The target is a cyclic di-GMP receptor atypical PilZ domain-containing protein from Neisseriaceae.

Target sequence: MPMLPQLDTVSFDDALPLALLSTSEYGPKLARETRLALRVLAAAPAGSDGGDPQLLRLEAKLDLALELALFGRHPETPACRACRLGLAEIVWLQDEAAGMGDALLRLSPNPDSALTLFLPVAVSASQEDGRTLVRARLGASFDDSTRDAWEKWVFRRHREAIRQQS

Starting minibinder sequence: SEEEILEQIKLIRTPAFQRLHDKFVHHLDIAADVIEEAKRNGDEEALGEGLAAHSGLAALIKAPFGDQPEVYKPFLEAEDDFLRRVNR

Co-folded model of the target and the binder:
Amino acid sequence: MPMLPQLDTVSFDDALPLALLSTSEYGPKLARETRLALRVLAAAPAGSDGGDPQLLRLEAKLDLALELALFGRHPETPACRACRLGLAEIVWLQDEAAGMGDALLRLSPNPDSALTLFLPVAVSASQEDGRTLVRARLGASFDDSTRDAWEKWVFRRHREAIRQQS
Amino acid sequence: SEEEILEQIKLIRTPAFQRLHDKFVHHLDIAADVIEEAKRNGDEEALGEGLAAHSGLAALIKAPFGDQPEVYKPFLEAEDDFLRRVNR
């Protein structure tokens, strides 16, 4: 089986629902949804900080309500793909050809959650052992706070992957 | 009391509070999207659903925090932003 390439930054591997969409689908609504989702994603996991029980109970109620509301917004979940996620790009292998150029990457950072990211990317593709290697490079169109949240999440997942290997 | 206010300020600076607030804001954003779409389409049922979602979310925060002004204030600010958006 062909292996995914090493990335120039810290990275981690996962199997996540993802798909490339037309940039025509991107706009203020999806940008705002992505920014909010990344803030949630980048935050320390619930319970990791020994938090106030009242806050934790309330957070659990909001999590349920948010999952229900998000479920109806993006009902068709893309195929789950083995991928490598870094600070500047996401890569995966697929059987079908990929269009090159600007695209919108739909990504479910947790397959058990309806939380969804819509990431403007520049796509390049190459043939790897009979399959297509797709590189989706994160564009400069992210504002600084959104990029910081993405980087915090990738760093945390990278550290978690290292701990699990030791 | 001053001690109660200081404890509230300490609470709102915790990571747990920040996660809660971020999720509250995200939920308000969804409700606002529903309301705006409903108004564009003249869809009274969807409008009612969006307004009910906001009302439920507001009640959920008011019950535990309504008498804790420094904790409640960040949620009220987010609701004010929401109301300005949907009443444009």

All structures and outcomes come from comparing computed models, and none is measured.

## Step 1: positions 11, 20, 29 and 30

On this prediction, changing leucine 11 to isoleucine, leucine 20 to lysine, aspartate 29 to glutamate and isoleucine 30 to leucine would weaken binding. In the parent, the best design so far, Leu20 lies against target Leu58, Glu59 and Leu62. A charge beside those leucines may be costly, but the variant cannot be placed reliably, so the cause is uncertain. The starting design stays.

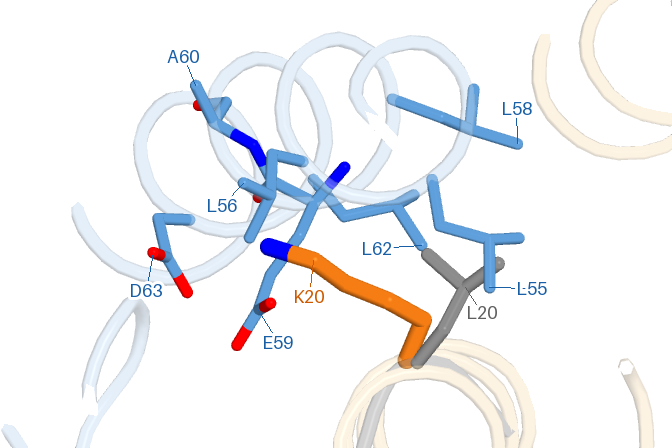
Leucine 20 (gray) to lysine (orange), overlaid on the parent's pose, near target Leu58, Glu59 and Leu62 (blue). In every panel, a dashed line is a polar contact in that particular model; the text counts only contacts that most of the models share.

## Step 2: positions 19, 20, 30 and 33

The variant changing arginine 19 to lysine, leucine 20 to methionine, isoleucine 30 to valine and aspartate 33 to asparagine is expected to lose affinity. The parent's Arg19 forms salt bridges with target Asp49 and Glu59, and its Asp33 with target Arg32 and Arg73. Disturbing these pairs may matter, though no dependable pose emerges to show it. The changes are dropped.

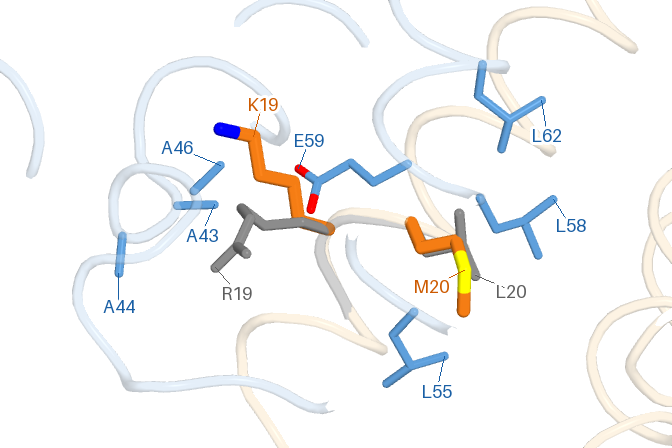
Arginine 19 to lysine and leucine 20 to methionine, overlaid on the parent's pose, near target Ala43, Leu58 and Glu59.

## Step 3: position 27

According to the prediction, histidine 27 to asparagine makes the binder far better at holding the target. Histidine hydrogen-bonds to the backbone of target Ala65. Asparagine instead bonds to target Asp63 and the Leu62 backbone, still resting on Leu66. Binder Lys23 and Phe24 gain contact with target Leu62, while packing on target Leu55 is lost. The smaller amide may let the binder's second helix settle more favorably. This variant becomes the parent.

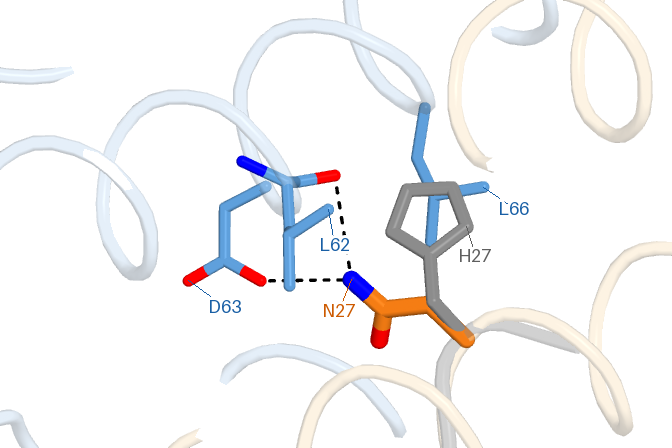
Histidine 27 to asparagine, with the old binder overlaid on the new pose, near target Leu62, Asp63 and Leu66.

## Step 4: positions 29 and 34

With aspartate 29 changed to glutamate and valine 34 to phenylalanine, the binder is modelled to bind more loosely. Either acid only grazes target Arg39. Phenylalanine keeps valine's contacts with target Leu36 and Leu70 and adds Arg32, which also pairs with binder Glu37. These gains do not explain the decline, and the parent stays.

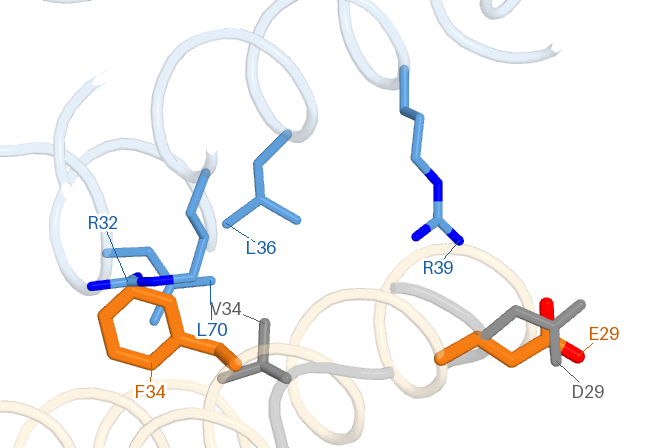
Valine 34 to phenylalanine and aspartate 29 to glutamate, near target Arg32, Leu36, Arg39 and Leu70.

## Step 5: positions 27 and 64

On this prediction, asparagine 27 to phenylalanine with proline 64 to lysine would strengthen binding. The ring trades asparagine's hydrogen bonds for nonpolar packing on target Ala65, Leu66 and Ala69. Where proline only brushes target Leu58, lysine lies against it and hydrogen-bonds to target Gln54. Either change could account for the gain, and both are carried forward.

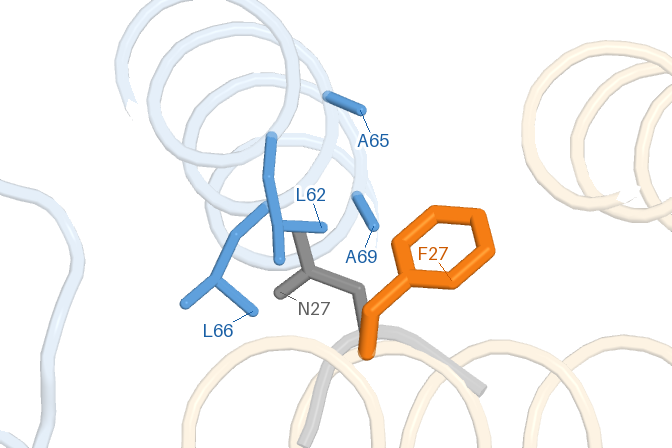
Asparagine 27 to phenylalanine, with the old binder overlaid on the new pose, near target Ala65, Leu66 and Ala69.

## Step 6: positions 15, 16, 23 and 61

The variant changing proline 15 to histidine, alanine 16 to leucine, lysine 23 to asparagine and isoleucine 61 to phenylalanine is predicted to lose much affinity. Of the replaced residues, only Lys23 is closely engaged, notably in salt bridges with target Glu59 and Asp63. Losing its charge is a plausible cause, but the variant has no trustworthy pose. The parent is kept.

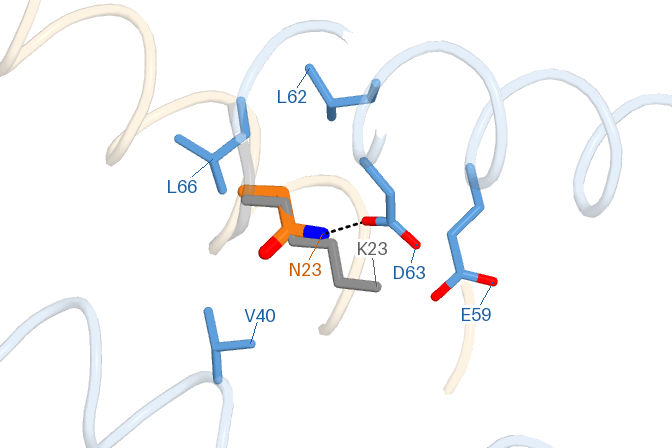
Lysine 23 to asparagine, near target Val40, Glu59 and Asp63.

## Step 7: positions 26 and 27

According to the prediction, histidine 26 to lysine with phenylalanine 27 to histidine makes the binder far worse at holding the target. The parent's His26 lies on target Leu36, Ala37, Val40 and Leu66. The variant sits differently, its Lys26 finding no stable partner and its His27 merely skimming target Ala60 and Lys61. The more polar pair probably suits the original nonpolar surface poorly, and is discarded.

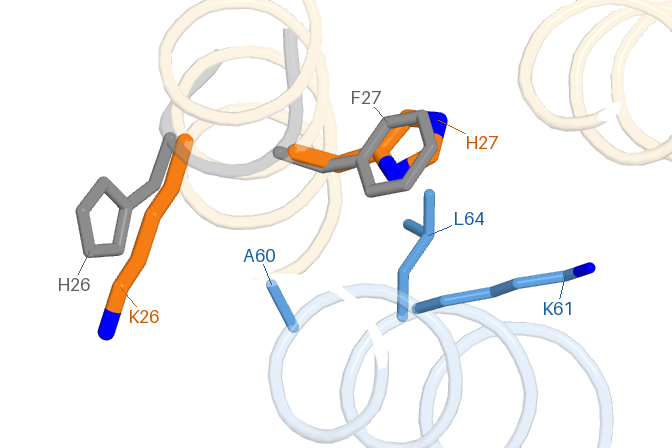
Histidine 26 to lysine and phenylalanine 27 to histidine, with the old binder overlaid on the new pose, near target Ala60, Lys61 and Leu64.

## Step 8: positions 11, 20, 26 and 57

Once leucine 11 is changed to arginine, leucine 20 to methionine, histidine 26 to phenylalanine and leucine 57 to methionine, predicted binding is tighter. Binder Phe26 keeps histidine's partners and also reaches target Glu33, Leu70 and Leu115. Binder position 11 stays marginal, while position 57 keeps contact with target Leu62 and position 20 loses it. Fuller coverage of the hydrophobic patch by the ring is the likeliest explanation, although it is not tested alone. All four changes enter the parent.

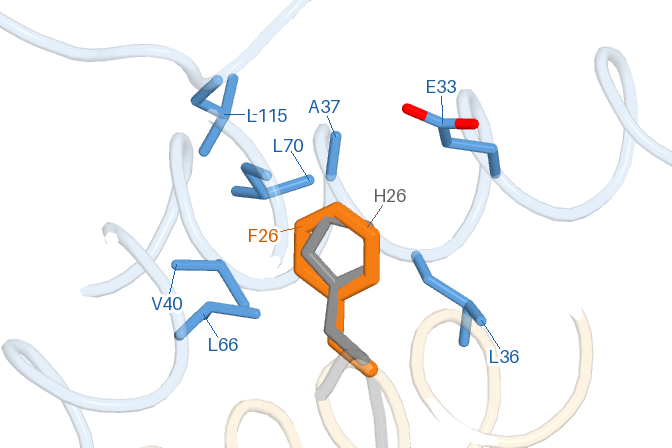
Histidine 26 to phenylalanine, near target Leu36, Val40, Leu66, Leu70 and Leu115.

## Step 9: position 60

On this prediction, leucine 60 to glutamine would leave binding about the same. Leucine makes only glancing contact with target Leu58 and Lys61, whereas glutamine hydrogen-bonds to Lys61. A bond at the rim may gain little because it replaces bonds to water. The parent keeps leucine.

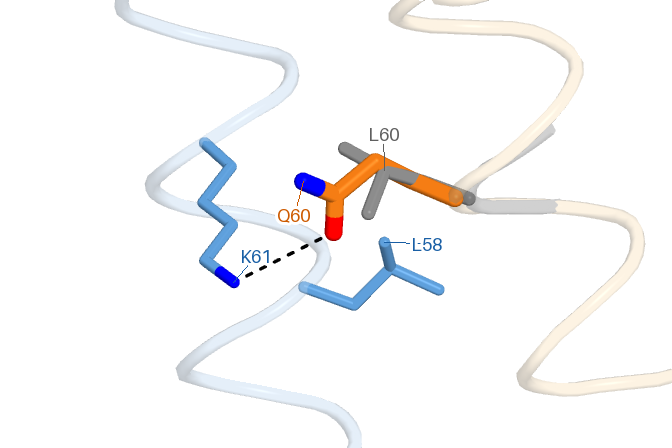
Leucine 60 to glutamine, near target Leu58 and Lys61.

## Step 10: positions 22 and 23

The variant changing aspartate 22 to glutamate and lysine 23 to glutamate is expected to lose affinity. Binder Glu22 keeps target Arg39 and adds Val40. Binder Glu23 retains lysine's packing but forfeits the salt bridges to target Glu59 and Asp63, putting a negative charge beside the latter. This reversal probably drives the loss, and neither change is kept.

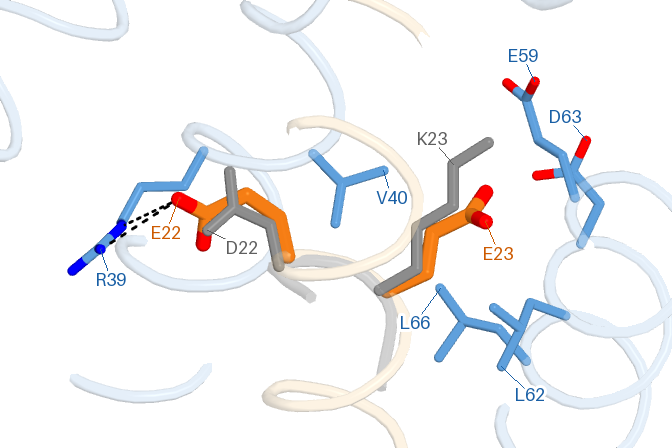
Lysine 23 to glutamate and aspartate 22 to glutamate, near target Arg39, Val40, Glu59 and Asp63.

## Step 11: position 29

According to the prediction, aspartate 29 to glutamate makes the binder scarcely better or worse at holding the target. Both acids rest on target Arg32 and Leu36 and pair with the arginine, suggesting that either length serves. Binder Asp33 loses its own bridge to that arginine. The parent is unchanged.

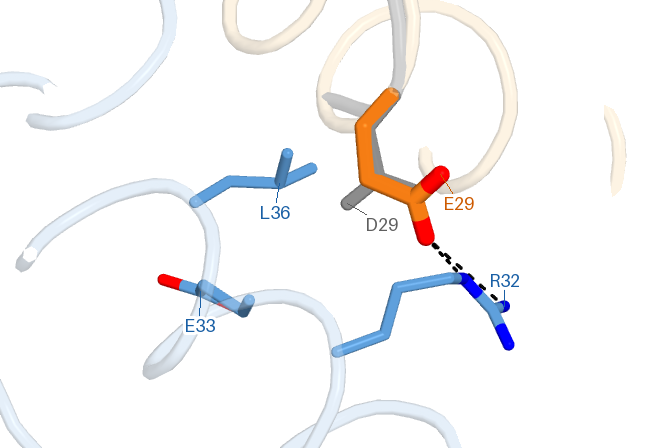
Aspartate 29 to glutamate, near target Arg32, Glu33 and Leu36.

## Step 12: positions 26, 27, 30 and 57

With phenylalanine 26 changed to glutamate, phenylalanine 27 to isoleucine, isoleucine 30 to valine and methionine 57 to valine, modelled binding is much looser. Binder Glu26 holds none of the ring's contacts, Ile27 keeps only target Leu66, and the valines hardly reach the target. Adding charge while shrinking the nonpolar side chains probably strips the hydrophobic center of the interface. The variant is set aside.

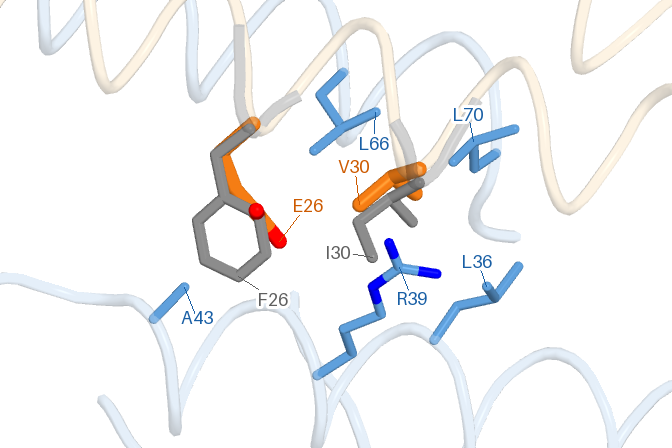
Phenylalanine 26 to glutamate and isoleucine 30 to valine, with the old binder overlaid on the new pose, near target Leu36, Leu66 and Leu70.

## Step 13: positions 24, 33, 65 and 85

On this prediction, changing phenylalanine 24 to alanine, aspartate 33 to glutamate, phenylalanine 65 to isoleucine and arginine 85 to lysine would greatly weaken binding. The acid switches from target Arg32 to Lys29, binder position 65 leaves target Leu55 and Leu58, and position 85 remains positive beside target Arg32. Removing the rings may also loosen the binder's own core, but no single cause is isolated. The parent stays.

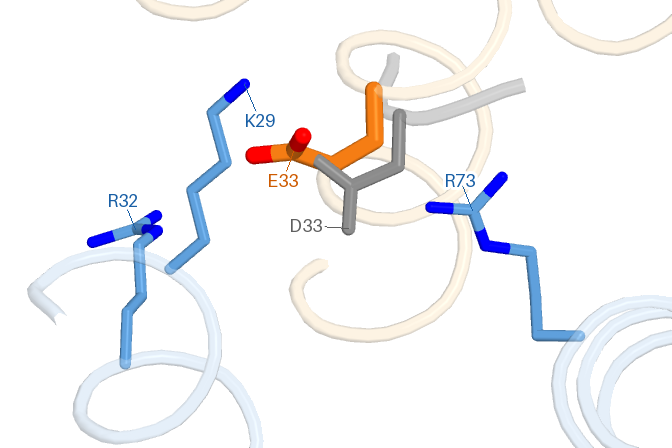
Aspartate 33 to glutamate, near target Lys29, Arg32 and Arg73.

## Step 14: positions 30 and 40

The variant changing isoleucine 30 to valine and arginine 40 to lysine is predicted to keep roughly the parent's affinity. Valine loses target Glu33 but still covers Ala69, Leu70 and Arg73, which may be enough. Lysine avoids arginine's close approach to the like-charged target Lys29, with no net benefit evident. Neither change is adopted.

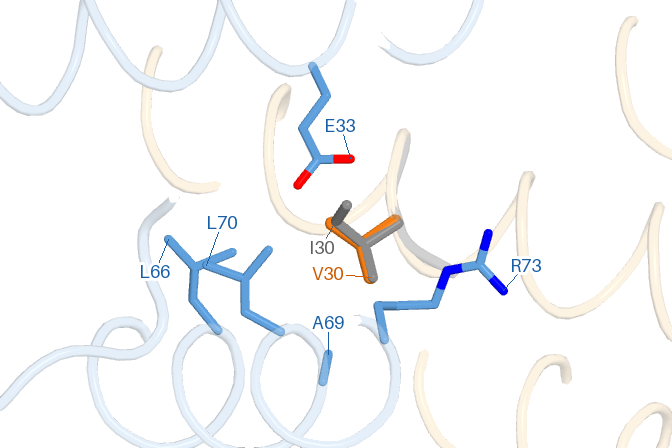
Isoleucine 30 to valine, near target Glu33, Ala69, Leu70 and Arg73.

## Step 15: position 34

According to the prediction, valine 34 to methionine leaves the binder's hold essentially unchanged. Valine skims target Arg73, and methionine only brushes it and Ala69, so the position appears peripheral in this parent. A new salt bridge from binder Asp33 to target Arg73 brings no clear gain. Valine stays.

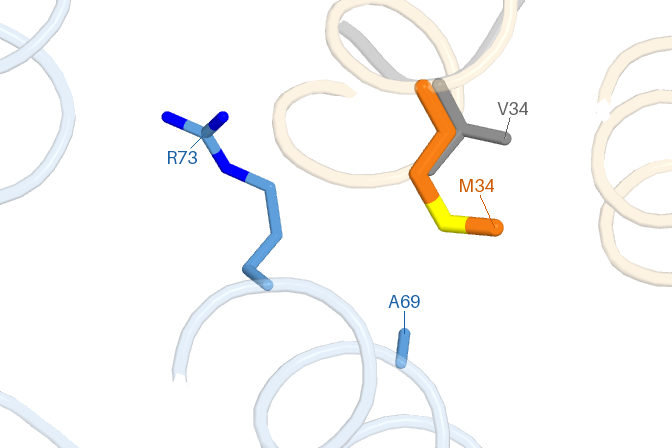
Valine 34 to methionine, near target Ala69 and Arg73.

## Step 16: position 74

With proline 74 changed to arginine, the binder is expected to bind much as before. This site in its fourth helix makes no lasting target contact with either residue. Contacts shift elsewhere, with binder Lys64 losing its hydrogen bond to target Gln54 and binder Met20 gaining target Leu62, but these apparently balance or matter little. The parent is retained.

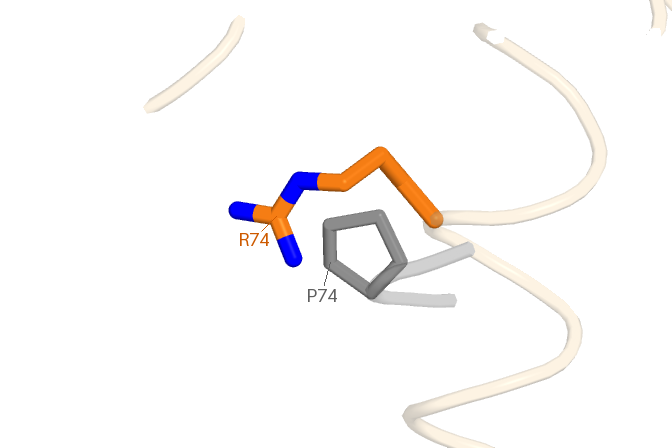
Proline 74 to arginine, with no target residue near enough to draw.

## Step 17: positions 16, 19, 20 and 23

On this prediction, changing alanine 16 to lysine, arginine 19 to asparagine, methionine 20 to asparagine and lysine 23 to valine would make binding far weaker. The pose shifts, the replaced residues' salt bridges to target Asp49, Glu59 and Asp63 disappear, and binder position 20 leaves target Leu58. Binder Lys16 only grazes target Leu56 and Asp63, seemingly too little to restore the charge pairing. The changes are dropped.

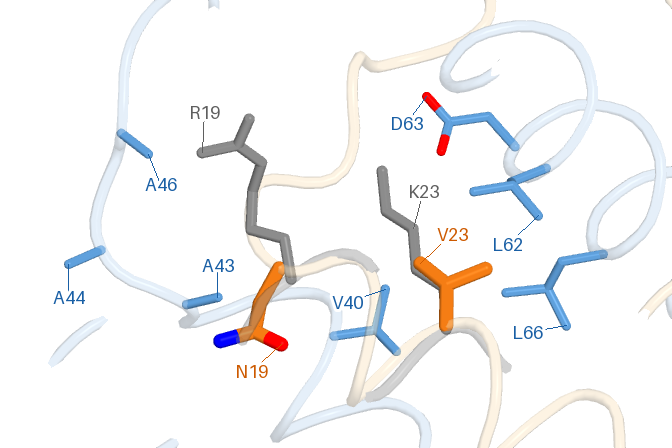
Lysine 23 to valine and arginine 19 to asparagine, near target Ala43, Leu62, Asp63 and Leu66.

## The resulting design

The best design is the one formed in step 8, and it is predicted to bind far better than the start. It carries Arg11, Met20, Phe26, Phe27, Met57 and Lys64.

Final sequence: SEEEILEQIKRIRTPAFQRMHDKFVFFLDIAADVIEEAKRNGDEEALGEGLAAHSGMAALIKAKFGDQPEVYKPFLEAEDDFLRRVNR

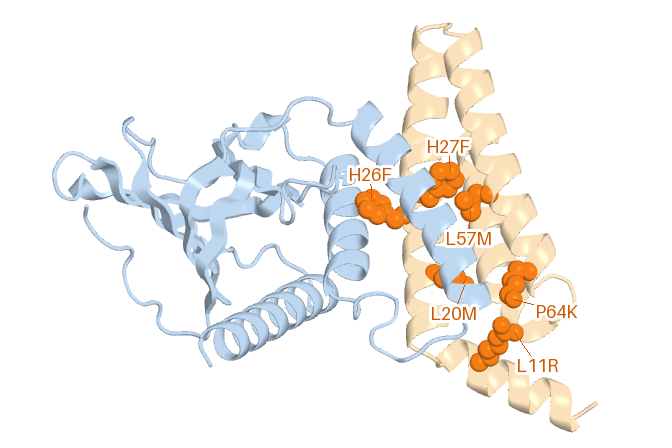
The final complex, with the target pale blue, the binder pale orange and side chains that differ from the start as orange spheres.

## What the predictions favor

The binder's second helix carries most of the interface. At its center the predictions favor nonpolar side chains: Phe26 on the target patch around Leu36, Val40, Leu66 and Leu70, Phe27 over target Ala65, Leu66 and Ala69, and isoleucine or valine at position 30. Both rings arrive alongside other changes, so their individual worth is inferred. Position 27 can also work through hydrogen bonds, since asparagine there far outperforms histidine.

On either side of this center, the models favor complementary charges. Binder Arg19 and Lys23 meet the target's acidic Asp49, Glu59 and Asp63, while either acid at binder position 29 pairs with target Arg32. From the binder's third helix, Met57, Ile61, Lys64 and Phe65 cover the target's strip of Leu55, Leu58 and Leu62.

The combinations to avoid are those that put charge at binder position 20 or 26, remove the positive charge at 23, or shrink Phe24 and Phe65 together. Changes at the peripheral positions 34, 60 and 74 bring no predicted gain, even when they add contacts.